Target, a phage tail assembly protein from Prevotellaceae: MNKIMIKVGGKEFPCRLTMGAMLQFKRTVGKDVSQMNWEDMEELLTLMWCCVSSACRADNIEFSIDFTMFCDLVSPADMAKWNSAIAEANEKKSEEEQ

Starting design, an 80-residue minibinder: DKEFEPFSKAIVKDMPEDIQDEAREVLELNADLAGKLGKKRKRELLRRLKVILMVALAEAGYSDEEIEKIRKKYKKVIEQ

Computed backbone of the complex, before any changes:
């Protein structure tokens, strides 16, 4: 499991694709992650925000940055780091199902 | 990766000069993994990287029209 930390507003937070992140995404966007439009900037940012929110909750770290502020503060480099981590996780999931 | 490197170079060149270094960094963070993925997973990775680069343009203050113009060039590069 890739454990990553991402920087938001000069402070580091954990970021993981969890069941809680996927449920929060569904509640926020109105569709399952499996139906996500990966070319939509807002949906991609929402998923990442959910991944940070959920990981912080699991680790008992306070995370009070709302979505709008998150979008203003997250760097493209940290998004790229997260992108690599979820691609790696998806590859492992496909192998397990086979 | 022979597919990722030409793609990466073309995209950085199409970016405004003020974000080219950041665009290069974004792409380089995924270059090693791109070389390890099969065709389907590699295309998924590239699609998300394109979106991340559009976020970089938006954060740099580019208008929706300017971003869309760059996105259209990008679509052509990928569909080859």
């Amino acid at each position: 499991m890739n454990k990553i930390m991402i920087k938001v507003g000069g402070k580091e937070f954990p970021c993981r694709l969890t069941m809680g992140a996927m449920l929060q995404f569904k509640r926020t966007v109105g569709k399952d992650v499996s139906q996500m439009n990966w070319e939509d900037m807002e949906e991609l940012l929402t998923l990442m925000w959910c991944c940070v929110s959920s990981a912080c909750r699991a680790d008992n770290i306070e995370f009070s940055i709302d979505f709008t502020m998150f979008c203003d503060l997250v760097s493209p480099a940290d998004m790229a780091k997260w992108n690599s981590a979820i691609a790696e996780a998806n590859e492992k999931k496909s192998e397990e199902e086979q | 990766d022979k597919e990722f490197e030409p793609f990466s170079k073309a995209i950085v060149k199409d970016m405004p000069e003020d974000i080219q270094d950041e665009a290069r960094e974004v792409l380089e963070l995924n270059a090693d993994l791109a070389g390890k993925l099969g065709k389907k997973r590699k295309r998924e990775l590239l699609r998300r990287l394109k979106v991340i680069l559009m976020v970089a343009l938006a954060e740099a203050g580019y208008s929706d029209e300017e971003i869309e113009k760059i996105r259209k060039k990008y679509k052509k590069v990928i569909e080859q």

The site is mostly helical. Binder helix 2 lies along the target helix that runs from Pro76 through Ala80, Asn83 and Ser84 to Ser94. Binder helix 3 meets the same helix and a hydrophobic patch formed by target Trp38, Met41, Leu44 and Met79. All structures and outcomes here are computed predictions for the interface, not measurements. Each design is made from the running best, initially the starting design, and compared with it.

## Design 1: N30Y

N30Y is predicted to weaken binding greatly. Binder Asn30, in helix 2, hydrogen bonds to target Asn83 and to the backbone of target Ala80 and Ser84. With tyrosine there is no reliable placement of the binder, perhaps because the ring is too large to sit so close to the target helix.

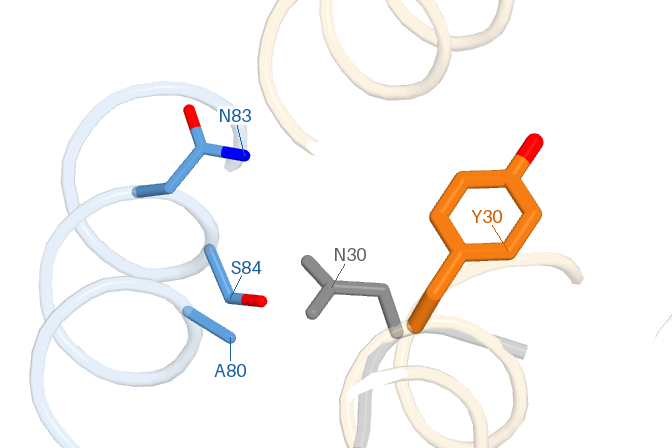
N30Y beside target Ala80, Asn83 and Ser84, with the old side chain gray, the new one orange and target residues blue. Throughout, dashed lines are the polar contacts of just the one model drawn; the description keeps to bonds found in a majority of the models.

## Design 2: L37P

For the binder carrying L37P, the predicted association is strongly disfavored relative to the running best. Binder Leu37, in a loop, only grazes target Glu91, yet proline leaves the docking uncertain. That slight contact does not explain the loss; proline may restrict the loop's backbone.

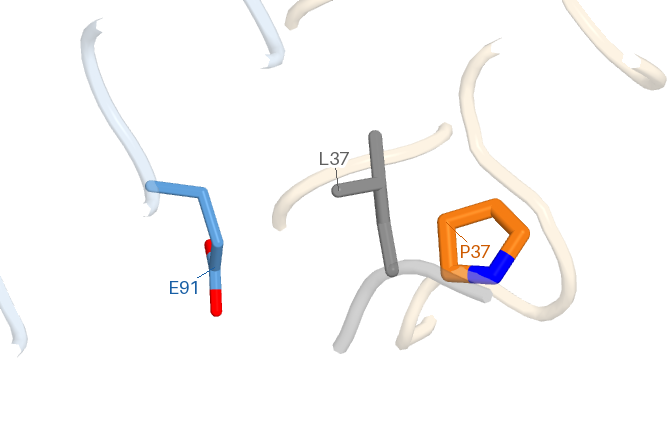
L37P laid onto the earlier design's pose, near target Glu91.

## Design 3: L29K/R41K

According to the model, L29K/R41K likely diminishes binding sharply. In binder helix 3, Lys41 keeps arginine's salt bridge to target Glu91 and hydrogen bond to target Ser94, while binder Arg47 gains contact with target Glu39. In helix 2, Lys29 rests on target Ala77 and Ala80 as leucine does, and also meets target Lys81. A positive charge among alanines and another lysine could be costly, but neither replacement is tested alone.

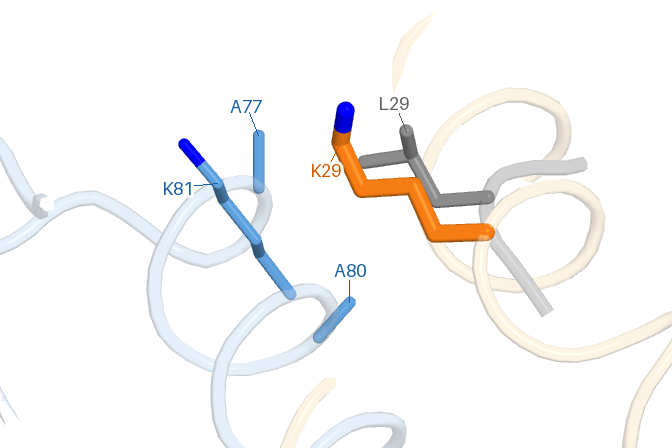
L29K with target Ala77, Ala80 and Lys81.

## Design 4: R48L

R48L weakens predicted binding by a wide margin. Binder Arg48, in helix 3, lies against target Trp38 and Asn83 and hydrogen bonds to the latter. Leucine is shorter and nonpolar, but without a dependable structure the cause of the loss stays open.

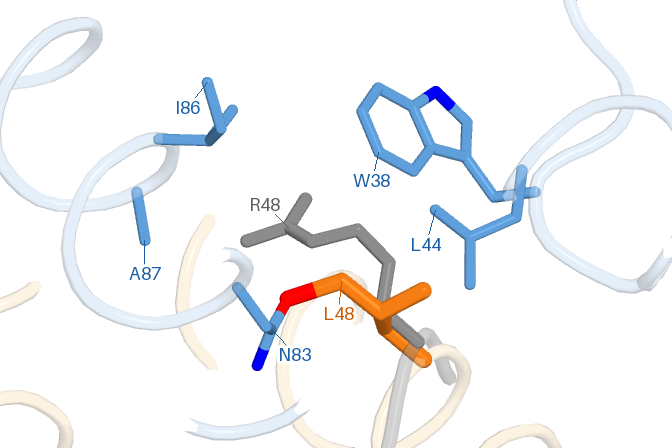
R48L with target Trp38, Leu44, Asn83 and Ile86.

## Design 5: N30S

With N30S, the modelled association is far less favorable than for the running best, and the binder's position is unresolved. Serine is polar but may be too short to span target Ala80, Asn83 and Ser84 as asparagine does.

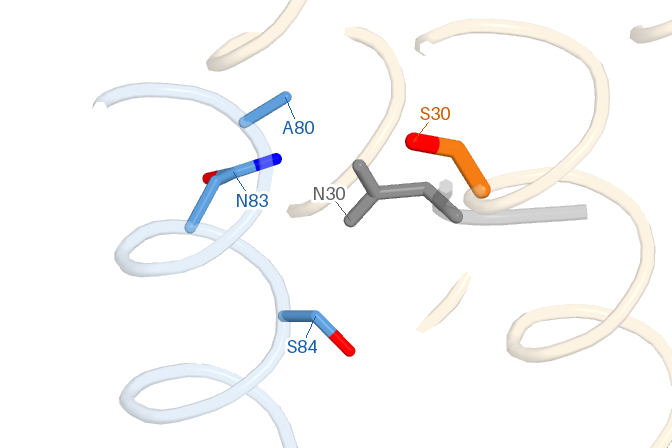
N30S overlaid on the earlier pose, with target Ala80, Asn83 and Ser84.

## Design 6: E22R/L29K

The model suggests that E22R/L29K greatly diminishes binding. In binder helix 2, Glu22 normally touches target Pro76, and Leu29 covers target Ala77 and Ala80. The more positive variant has no well-defined complex. Both designs containing L29K fare badly, which casts suspicion on it without isolating it.

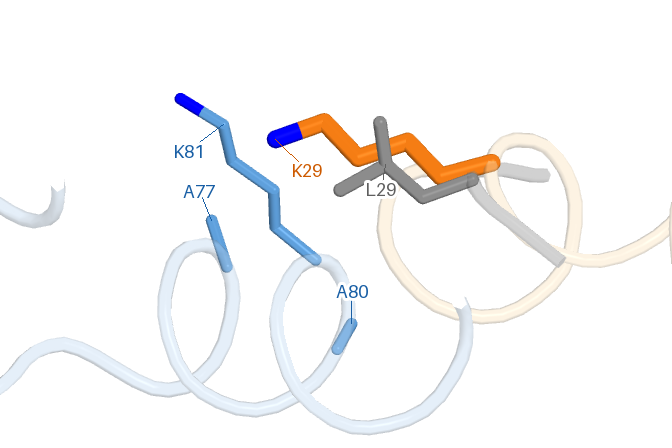
L29K laid onto the earlier pose, with target Ala77, Ala80 and Lys81.

## Design 7: V51Y

V51Y is expected to weaken binding severely. Binder Val51, in helix 3, nestles among target Glu39, Met41 and Leu44. The tyrosine variant cannot be placed with confidence, plausibly because its ring overfills a space suited to a small hydrophobic group.

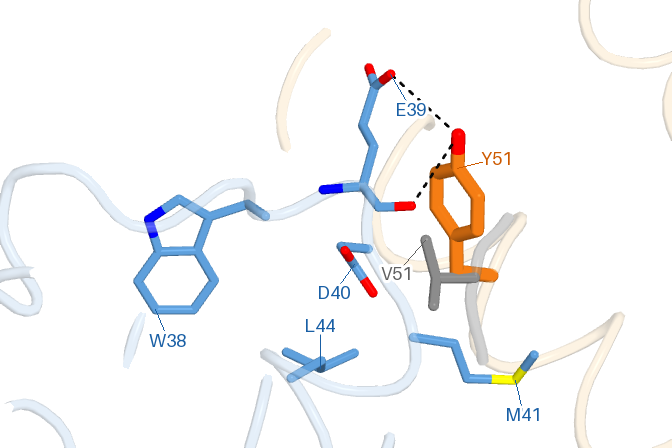
V51Y with target Trp38, Glu39, Met41 and Leu44.

## Design 8: I52M/A56V

For the binder carrying I52M/A56V, the computed association is heavily disfavored. Both original helix 3 residues press on target Pro76, and binder Ile52 also contacts target Met79 and Asn83. No trustworthy arrangement emerges. The longer methionine, the bulkier valine or both may upset this close fit.

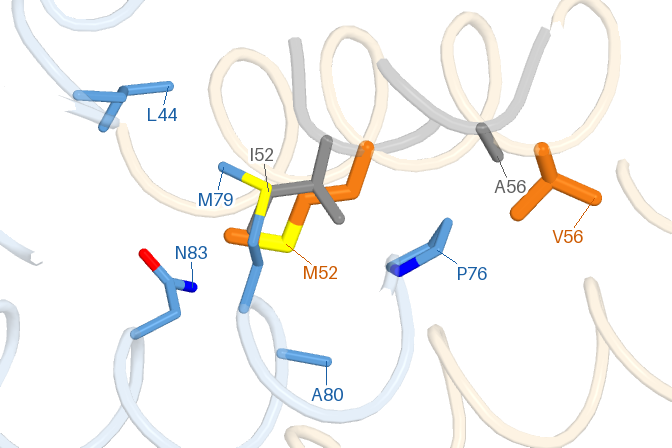
I52M/A56V with target Pro76, Met79, Ala80 and Asn83.

## Design 9: N30Q

From what the model says, N30Q likely diminishes binding a great deal, and the docking is uncertain. Glutamine keeps the amide of binder Asn30 but adds a carbon. The fit against target Ala80, Asn83 and Ser84 therefore seems to depend on length as well as chemistry.

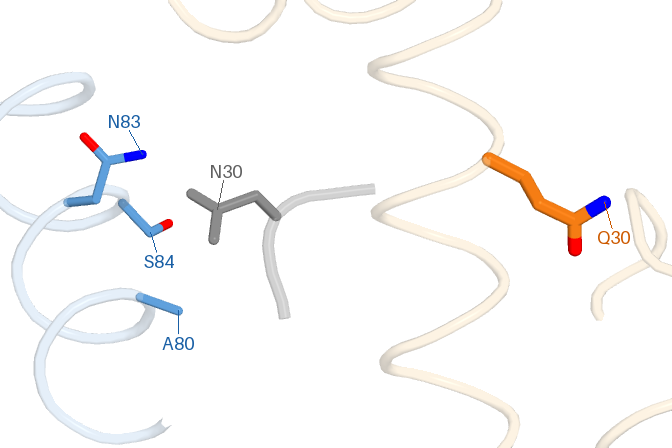
N30Q overlaid on the earlier pose, with target Ala80, Asn83 and Ser84.

## Design 10: N30L/L49H

N30L/L49H greatly weakens modelled binding and yields no reliable complex. Leucine resembles binder Asn30 in size but cannot make its side-chain hydrogen bonds. Binder Leu49, in helix 3, only brushes target Asn83, though a polar histidine might disturb the binder's own packing. The two effects cannot be separated.

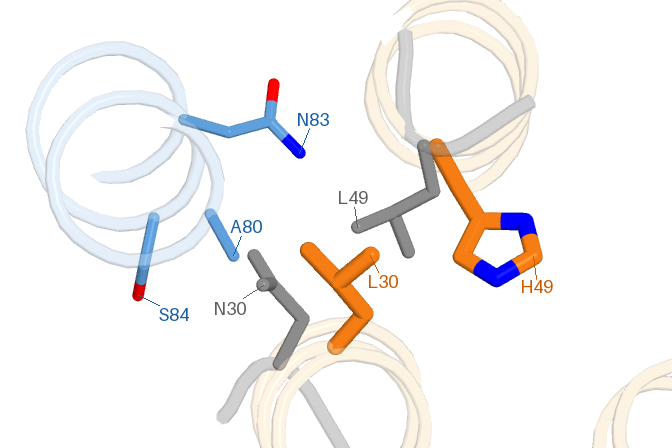
N30L/L49H laid onto the earlier pose, with target Ala80, Asn83 and Ser84.

## Design 11: V51F/E59W

With V51F/E59W, the predicted association is strongly disfavored and its geometry unclear. Phenylalanine may crowd target Met41 and Leu44, as proposed for tyrosine. However, binder Glu59, further along helix 3, skims target Cys71, Val74, Ser75 and Pro76, and a bulky tryptophan there could also contribute.

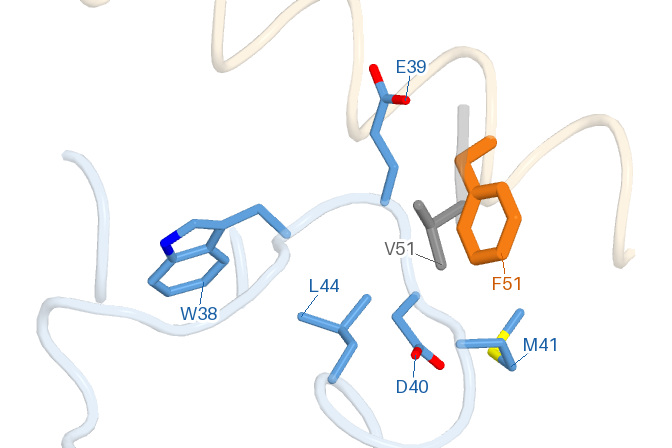
V51F with target Trp38, Glu39, Met41 and Leu44.

## Design 12: I52W

The model indicates that I52W likely diminishes binding sharply. Isoleucine fits against target Pro76, Met79 and Asn83, whereas tryptophan leaves the binder without a settled position. Its double ring is probably too large for the middle of the interface.

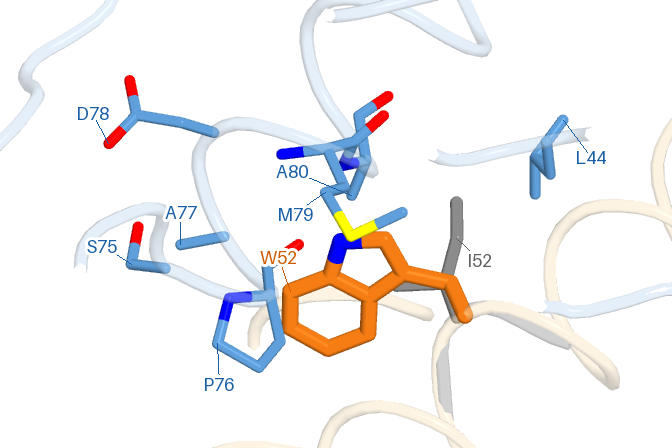
I52W overlaid on the earlier pose, with target Leu44, Pro76, Met79 and Ala80.

## Design 13: N30Q/R48A

N30Q/R48A is predicted to weaken binding greatly. It changes both binder side chains that hydrogen bond to target Asn83, and no dependable structure results. N30Q alone is already very damaging, so this says little about alanine at binder position 48. The starting design remains the running best.

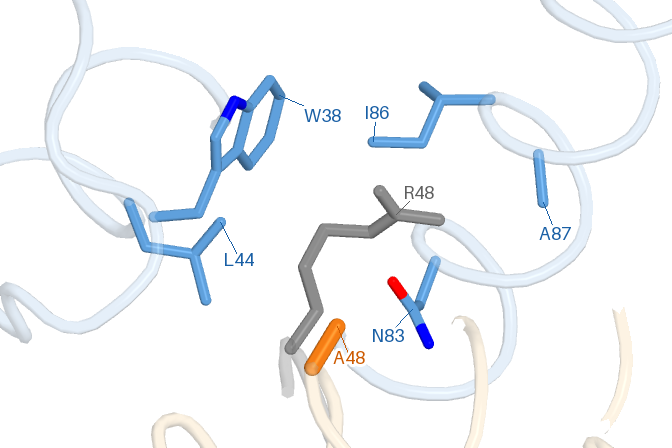
R48A laid onto the earlier pose, with target Trp38, Leu44, Asn83 and Ile86.

## Design 14: E59K

For the binder carrying E59K, the predicted association is favored over the running best. Where glutamate makes only glancing contact, binder Lys59 hydrogen bonds to the backbone of target Cys71, Asp72 and Val74 and lies against target Pro76. A target helix gives way to a loop here, and exposed carbonyl oxygens probably suit lysine's positive hydrogen bond donor better than a carboxylate.

Elsewhere, binder Leu29 reaches target Lys81, binder Leu45 gains a backbone hydrogen bond to target Asn83, and binder Glu79 approaches the similarly charged target Glu39. E59K is carried forward.

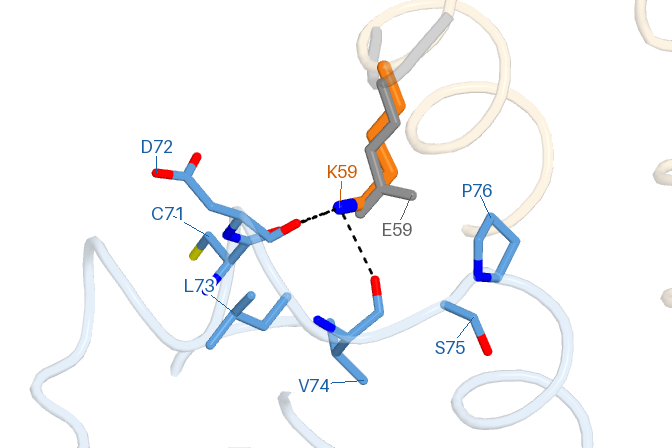
E59K with target Cys71, Asp72, Val74 and Pro76.

## Design 15: A58K

According to the model, A58K likely has little effect on binding. Binder Ala58, in helix 3, has no consistent target contact, and lysine merely grazes target Met41, apparently finding no polar partner. Binder Glu79 is no longer close to target Glu39, with no evident net benefit. The replacement is not kept.

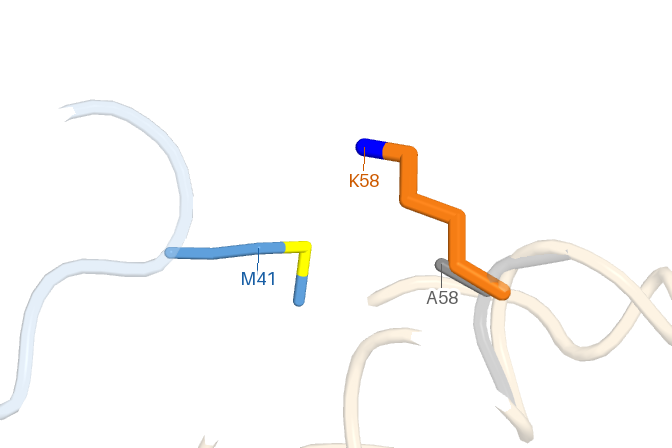
A58K near target Met41.

## Design 16: E22V/R48V

E22V/R48V leaves predicted binding about unchanged. Binder Val22 still touches target Pro76. Binder Val48 retains contact with target Trp38, Leu44 and Asn83, but gives up arginine's contact with target Ile86 and its hydrogen bond to Asn83.

Binder Asn30 also loses its bonds to target Asn83 and Ser84. New contacts may compensate, including a backbone hydrogen bond from binder Leu29 to target Ser84 and packing of binder Ile52 against target Ala80. Arg48 thus appears dispensable in this setting, although the contacts do not explain the contrast with R48L, which lacks both E22V and E59K. Neither replacement is kept.

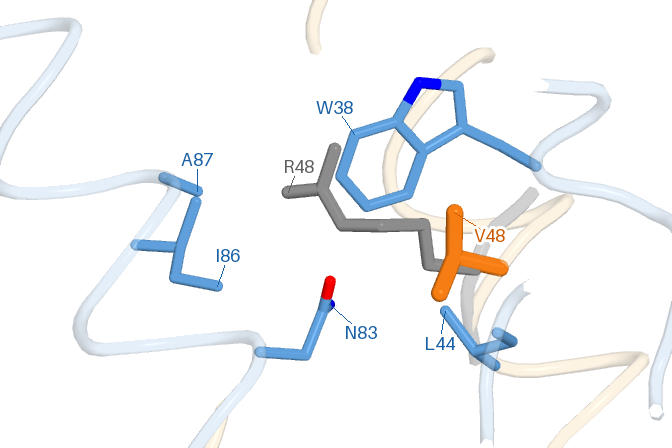
R48V with target Trp38, Leu44, Asn83 and Ile86.

## Design 17: P6E/L33A

With P6E/L33A, the modelled association is favored over the running best. Binder position 6, in helix 1, has no lasting target contact before or after. In helix 2, Leu33 lies against target Ser84 and Ala87, while Ala33 meets target Ser84 and Glu88. Binder Leu37 now covers target Ala87, and the backbone of binder Gly38 hydrogen bonds to target Glu91, suggesting that the smaller side chain lets the loop settle closer.

In exchange, binder Glu22 and Val26 lose contact with target Pro76 and Ala80 respectively, binder Asn30 loses its bond to target Ser84, and binder Asp32 nears the negative target Glu88. Neither replacement can be credited alone, and both are carried forward.

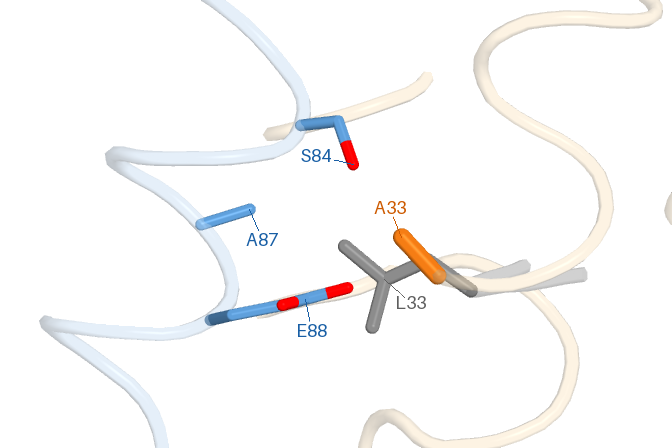
L33A with target Ser84, Ala87 and Glu88.

## The overall best

The best design carries P6E/L33A/E59K and is predicted to bind far better than the start: DKEFEEFSKAIVKDMPEDIQDEAREVLELNADAAGKLGKKRKRELLRRLKVILMVALAKAGYSDEEIEKIRKKYKKVIEQ

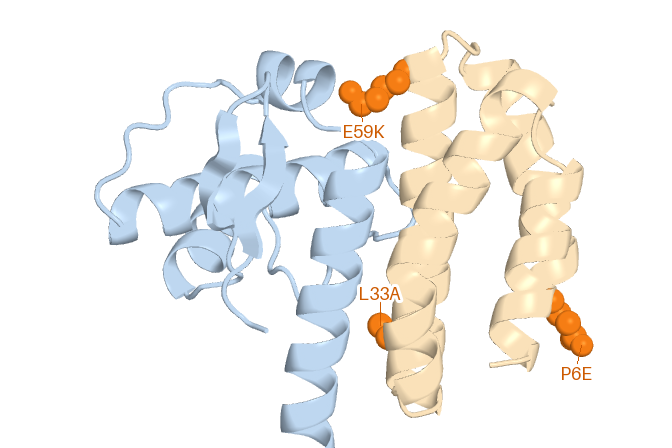
The final complex, with the target pale blue, the binder pale orange and the P6E/L33A/E59K side chains as orange spheres.

## What this target wants

The predictions favor a compact hydrophobic center, with binder Val51, Ile52, Val55 and Ala56 against target Met41, Leu44, Pro76 and Met79, and binder Leu29 over target Ala77 and Ala80. Around it they favor asparagine at binder position 30, facing target Ala80 and Asn83, and lysine at 59, donating hydrogen bonds to the target backbone. Binder Arg41 reaches target Glu91 and Ser94 at the far end. Arginine suits binder position 48, though valine is tolerated alongside E22V and E59K, and alanine at 33 is favored together with P6E.

On the binder, the predictions argue against large aromatic side chains at 51 or 52, tyrosine, serine or glutamine at 30, proline at 37 and leucine at 48. Lysine at 29 is also suspect, though only on evidence from paired replacements.